# Reshaping a minibinder against SRP19

The surface this binder covers is rich in arginine and lysine, with two tyrosines, a pair of prolines and several tryptophans among them. It spans loops, helices and a bit of strand on the signal recognition particle 19 kDa protein (SRP19) from Methanobacteriaceae.

Target sequence: MNLIIWPTYLDSRKSRSEGRRVPLEYAVESPTASEILRAARKLQLEASMESDRAYPPSWWESSGRVVVEYNGKKSELLPKIARLVRSSRKR

The starting design, an 88-residue minibinder: NERIRALKIEMKTLLSLLRVLLLIDEVLENMRRALEKAGDDDDKDIIKKLKDLIDEVNDMKDEVESKMEKAHNEIKALKKKEAEENHQ

Here is the predicted structure of the unmutated complex.
């Protein structure tokens, strides 16, 4: 099953009404699709990046997105990816 | 172009729907967190129902986001086609 992960889902600068899907304590400021891709691969998931895609509510910005093969709920996967992105940044 | 105008109206409608779904998600998550923090065993059934609703709302958000992306990509394709026709 292919899940789409937009960087907005993990962005601490966004409210939930703006598209964030993880609690602020897991979120990261301005996460990139590249960081999300690396995190998914650290979880040993098949993933790819589509760098020319834009999150539809903010279509004027091209943030890219990550497509991940996962046989579970997106709500289960997103906190795991967020923690890895946060860990990779340190501090 | 009438098709581009219709797609822009669709985008505005989908964005409004998405914003409503995002607000509903925030309310449900706040309720779930408050009940879990309270730790009352009598609330276990309600917490389960809240988790199920949150999952359904997340599925709806994903579907609306997909529809918005499709509409936006079609607008881009139509504008590119118009530019090529005007240039030739």
């Amino acid at each position: 099953m292919n899940l789409i992960i937009w960087p907005t889902y993990l962005d601490s600068r966004k409210s939930r009404s703006e598209g964030r899907r993880v609690p602020l304590e897991y979120a990261v400021e301005s996460p990139t699709a590249s960081e999300i891709l690396r995190a998914a691969r650290k979880l040993q998931l098949e993933a790819s990046m589509e760098s020319d895609r834009a999150y539809p509510p903010s279509w004027w910005e091209s943030s890219g997105r990550v497509v991940v093969e996962y046989n579970g709920k997106k709500s289960e996967l997103l906190p795991k990816i967020a923690r890895l992105v946060r860990s990779s940044r340190k501090r | 172009n009438e098709r581009i105008r219709a797609l822009k109206i669709e985008m505005k409608t989908l964005l409004s729907l998405l914003r409503v779904l995002l607000l509903i998600d925030e309310v449900l998550e706040n309720m779930r967190r408050a009940l879990e923090k309270a730790g009352d065993d009598d609330d276990k059934d309600i917490i389960k129902k809240l988790k199920d609703l949150i999952d359904e709302v997340n599925d709806m958000k994903d579907e609306v986001e997909s529809k918005m992306e499709k509409a936006h990509n079609e607008i881009k394709a139509l504008k590119k086609k118009e530019a090529e026709e005007n240039h030739q």

All structures and binding effects here are computed, and it would take experiments to confirm them.

The binder's first helix meets target R16, S17 and P57. Its second runs from target K73, past R21 and the tyrosines, to P56 and W59. Each step changes the binder and is compared with the running best, initially the starting design.

## Step 1: L18K and E65V

Binder L18, in the first helix, grazes target Y55 and P57. Binder E65, in the second, lies against target Y9 and Y55, hydrogen bonds to both and forms a salt bridge with R21. With both changed, computed binding goes down sharply. No reliable complex emerges. Valine cannot make glutamate's polar bonds, and lysine may be repelled by this basic surface, so either could be responsible.

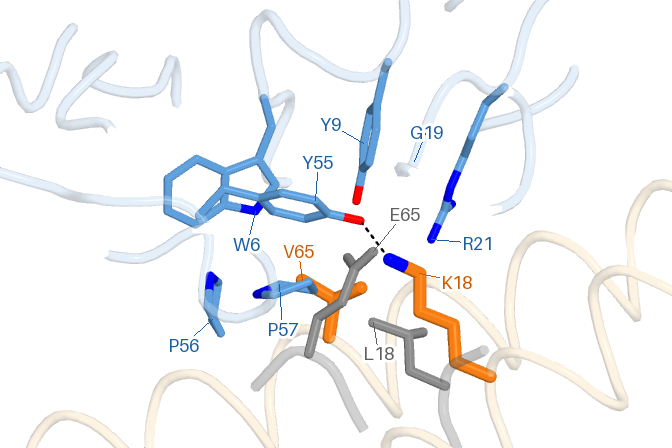
E65V and L18K near target Y9, R21, Y55 and P57, with old side chains gray, new ones orange and target residues blue. Dashes in these pictures mark polar contacts in a single prediction; the discussion ignores those that don't recur across predictions.

## Step 2: L18M and D62E

Binder L18 sits lightly against target Y55 and P57, while D62, in the second helix, forms salt bridges with target R21 and K74. Predicted affinity decreases steeply, and the binder's placement becomes uncertain. Both changes are conservative, which suggests that at least one site is sensitive to side-chain length or shape.

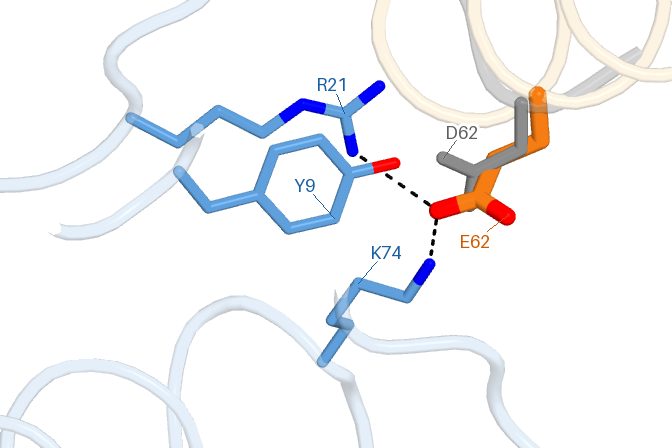
D62E beside target Y9, R21 and K74.

## Step 3: L23F

Binder L23, in the first helix, has no consistent partner on the target. The phenylalanine variant ranks about level with the running best and is not kept. The ring finds no lasting contact either, which probably explains the indifference.

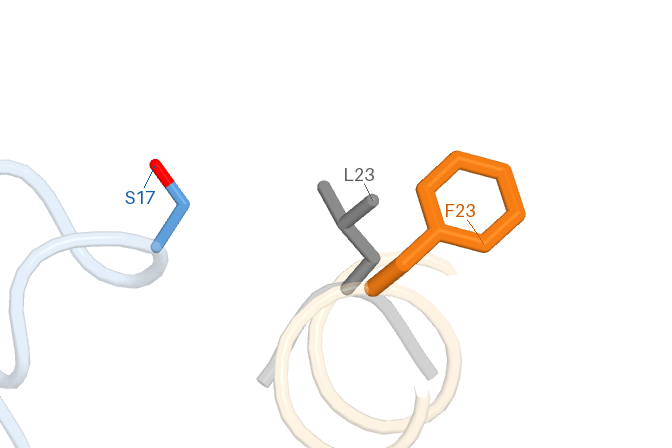
L23F near target S17.

## Step 4: M11R and E65K

Binder M11, in the first helix, brushes target P56, and E65 links target Y9, Y55 and R21. The pair is predicted to destabilize the complex severely, leaving no trustworthy bound structure. Reversing the charge beside target R21 is a plausible cause, though M11R may contribute.

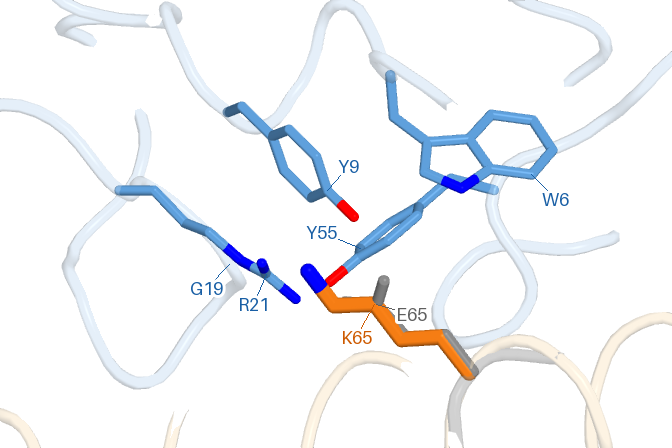
E65K laid onto the earlier design's pose, near target Y9, R21 and Y55.

## Step 5: L15M and E65S

Binder L15, in the first helix, rests on target P57, and E65 bonds to the target's tyrosines and R21. This variant ranks lower.

The methionine only skims target P56, P57 and W59, and the serine settles against P56, apparently too short to replace glutamate's bonds. Elsewhere the binder trades contacts: M11 reaches target W59, for example, while L22 leaves target R16. The cost cannot be assigned to one change.

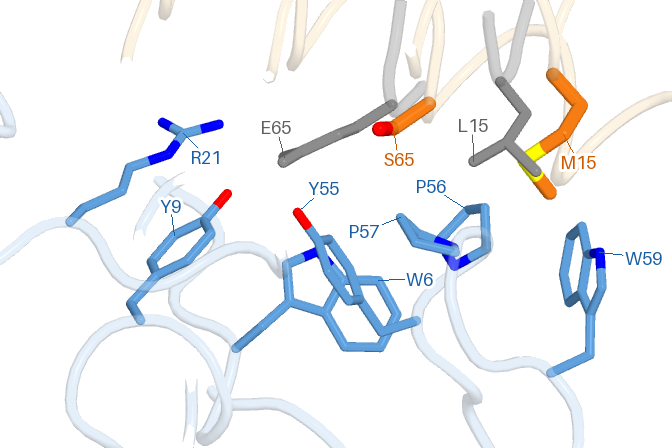
E65S and L15M among target Y9, Y55, P56, P57 and W59.

## Step 6: E65R

Binder E65, the partner of target Y9, Y55 and R21, now changes alone. Arginine is expected to reduce affinity greatly. With no dependable binding arrangement to inspect, the likely explanation is that a long, positive side chain turns attraction to target R21 into repulsion.

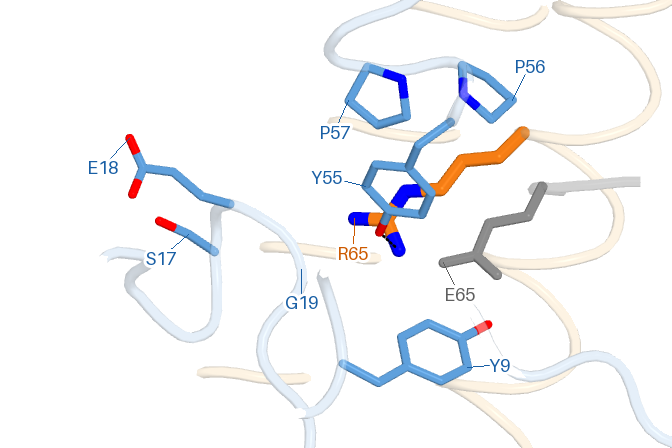
E65R with target Y9, S17, Y55 and P56.

## Step 7: E65W

Tryptophan puts a large aromatic ring where binder E65 meets the target's tyrosines and R21. Computed binding goes far down, and the binder has no convincing position. The ring probably crowds the site while offering no substitute for the negative charge.

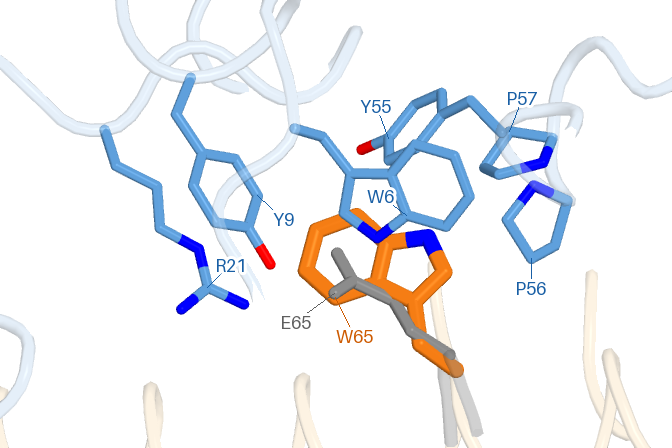
E65W near target W6, Y9, R21 and Y55.

## Step 8: E69K

One turn along the second helix, binder E69 pairs with target R53 and R65 and leans on P56. Lysine here ranks far lower. The complex can no longer be modelled with confidence, presumably because a positive charge now faces two arginines.

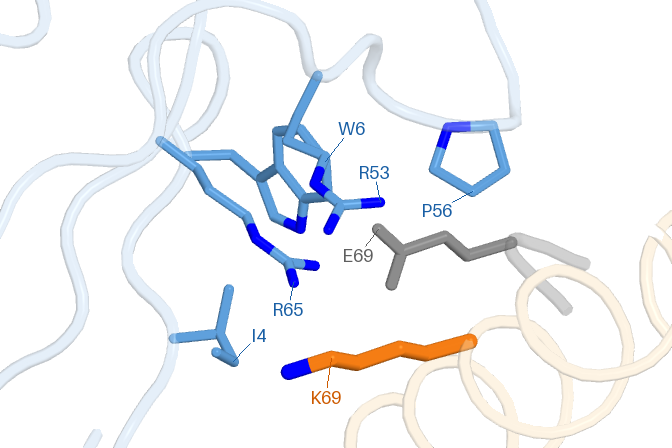
E69K beside target R53, P56 and R65.

## Step 9: L23I

Binder L23, which lacks a persistent target contact, becomes its isomer isoleucine. Predicted affinity is essentially unchanged, so leucine stays. Like phenylalanine, isoleucine remains unengaged, suggesting that hydrophobic shape matters little here in this design.

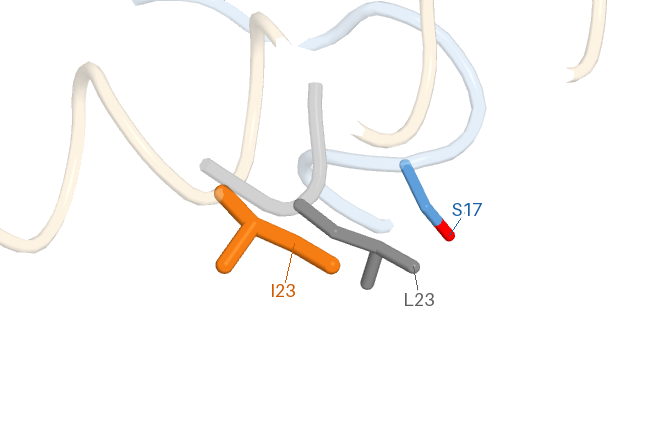
L23I near target S17.

## Step 10: D62N and E65Y

Both binder acids pair with target R21; D62 also reaches target K74, and E65 the two tyrosines. Replacing them is predicted to destabilize the complex strongly, and no credible docked structure results. Removing two negative charges around one arginine is a likely reason, although their effects cannot be separated.

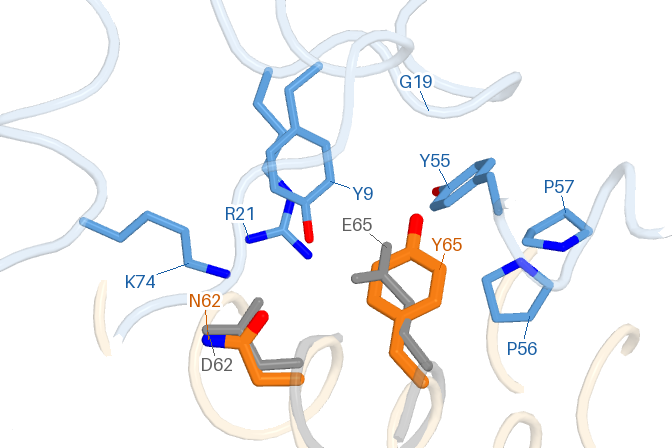
E65Y and D62N laid onto the earlier design's pose, with target Y9, R21, Y55 and K74.

## Step 11: H72N

Binder H72, in the second helix, lies against target W59. Computed binding holds roughly steady with asparagine, and the change is not carried forward. The smaller side chain only grazes the tryptophan, so close packing there seems to contribute little.

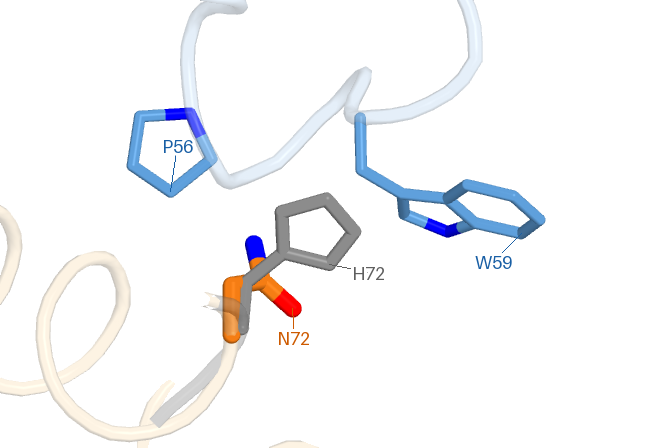
H72N beside target P56 and W59.

## Step 12: M11F and E65P

Binder M11 makes glancing contact with target P56, while E65 engages target Y9, Y55 and R21. A large decrease in predicted affinity follows, with the binding geometry unresolved. Proline removes the carboxylate and tends to disrupt helices, which could be enough, but the phenylalanine's part is unknown.

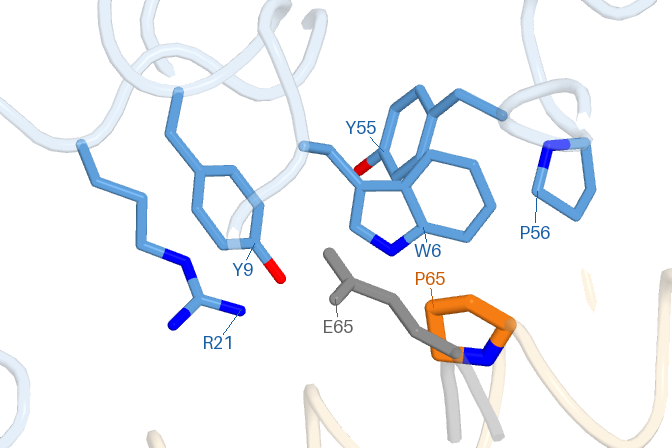
E65P near target Y9, R21, Y55 and P56.

## Step 13: E69W and H72L

Binder E69 forms salt bridges with target R53 and R65, and H72 touches target W59. Together the changes are expected to reduce affinity.

The tryptophan lies against target W6, R53 and R65, and the leucine against P56, while binder L22 and E26 lose their packing with target R16. The new contacts may not repay the lost salt bridges, though H72L could share the blame.

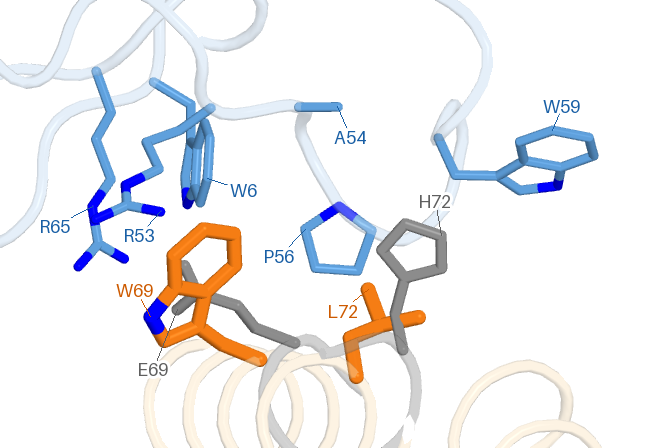
E69W and H72L among target W6, R53, P56, W59 and R65.

## Step 14: L15R and N73D

Binder L15 sits on target P57, and N73, in the second helix, just reaches target R53. Computed binding goes up, and both changes enter the running best.

The arginine hydrogen bonds to the backbone of target P57. The aspartate forms a salt bridge with target R53, which now also packs against binder E69. Either new bond could explain the gain, since neither change is tested alone.

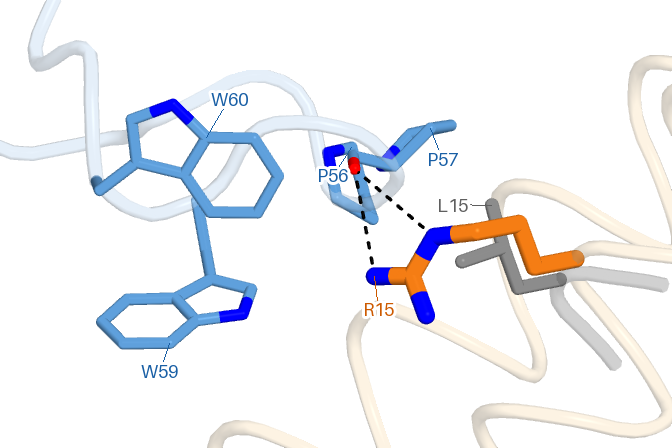
L15R beside target P56, P57, W59 and W60.

## Step 15: E65A

In the new running best, binder E65 still bonds to target Y9, Y55 and R21. Trimmed to alanine, the design ranks lower.

The alanine touches target P56 and the binder shifts. It picks up contacts with target W59, R16 and R21 but loses others, including binder R15's backbone hydrogen bond. Because alanine adds neither bulk nor charge, the result suggests that glutamate's own bonds help hold the binder in place.

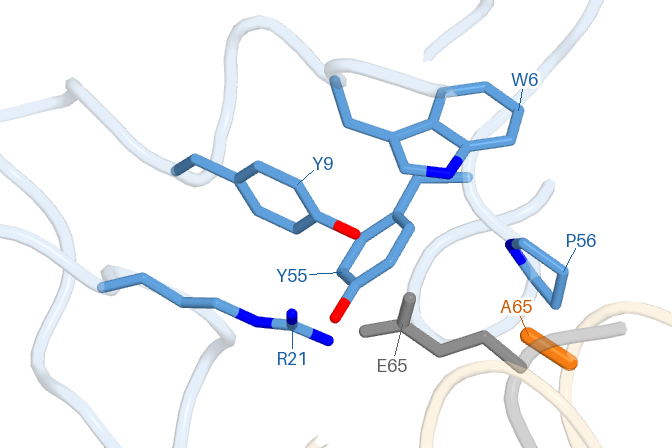
E65A near target Y9, R21, Y55 and P56.

## Step 16: K61I

Binder K61, in the second helix, lies against target R21, with their positive charges close together. Predicted affinity increases greatly, and isoleucine joins the running best.

It keeps the contact with target R21, which binder L22 now also reaches, while binder R19 and L23 settle onto target S17. Removing the repulsion while retaining a nonpolar surface probably lets the first helix fit more closely.

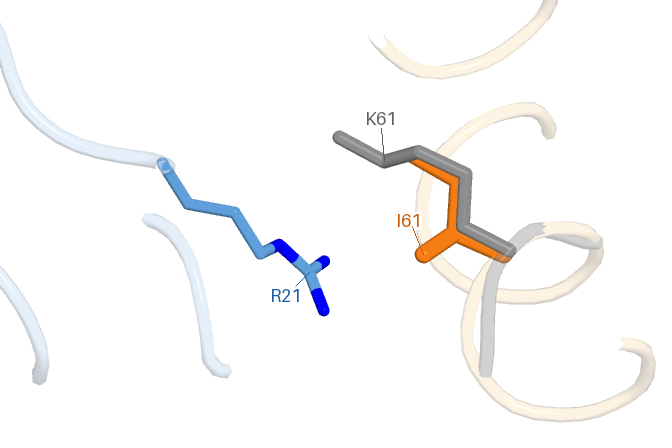
K61I beside target R21.

## Step 17: I61F

Binder I61, resting on target R21, becomes phenylalanine. The variant ranks far lower, so isoleucine stays.

The ring still touches target R21, and binder R15 gains packing against target P57, but the contacts just acquired by binder R19, L22 and L23 disappear. Both side chains are nonpolar, so size or shape is the likely issue: the ring may prop the interface open.

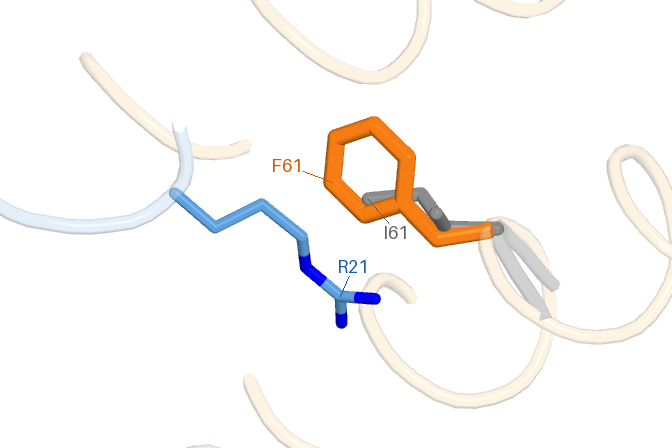
I61F beside target R21.

## The final design: L15R, K61I and N73D

The best design overall comes from step 16. It ranks far higher than the start, and its interface is predicted with confidence.

Final sequence: NERIRALKIEMKTLRSLLRVLLLIDEVLENMRRALEKAGDDDDKDIIKKLKDLIDEVNDMIDEVESKMEKAHDEIKALKKKEAEENHQ

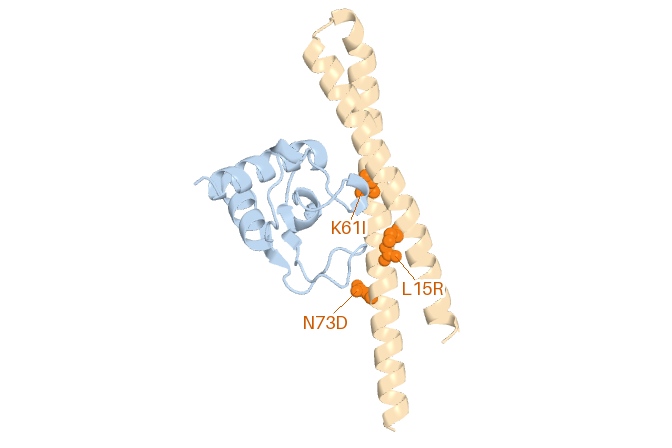
The whole final complex, with the target pale blue, the binder pale orange and the side chains changed by L15R, K61I and N73D as orange spheres.

## What this target wants

The predictions favor a row of acids along the binder's second helix: D62 for target R21 and K74, E65 for hydrogen bonds to target Y9 and Y55, and E69 for target R53 and R65. The case for E65 is strongest, as every variant lacking it ranks lower. D62 changes only alongside other positions, so its role is less certain.

At binder position 61, they favor a medium-sized nonpolar side chain against target R21, with isoleucine well ahead of lysine and phenylalanine. Binder R15 and D73 are favored as a pair, bonding to the target's P57 backbone and R53. Around these, binder L18 and M68 cover the target's prolines, L22 meets target S17 and R21, and D25 pairs with target R16. Binder positions 23 and 72 tolerate the single changes tried in the starting design, although L23 later joins the interface.

The predictions argue against positive charge at binder positions 61, 65 and 69, and against bulky rings at 61 and 65. A side chain that already touches the target still deserves a second look if it brings like charges together.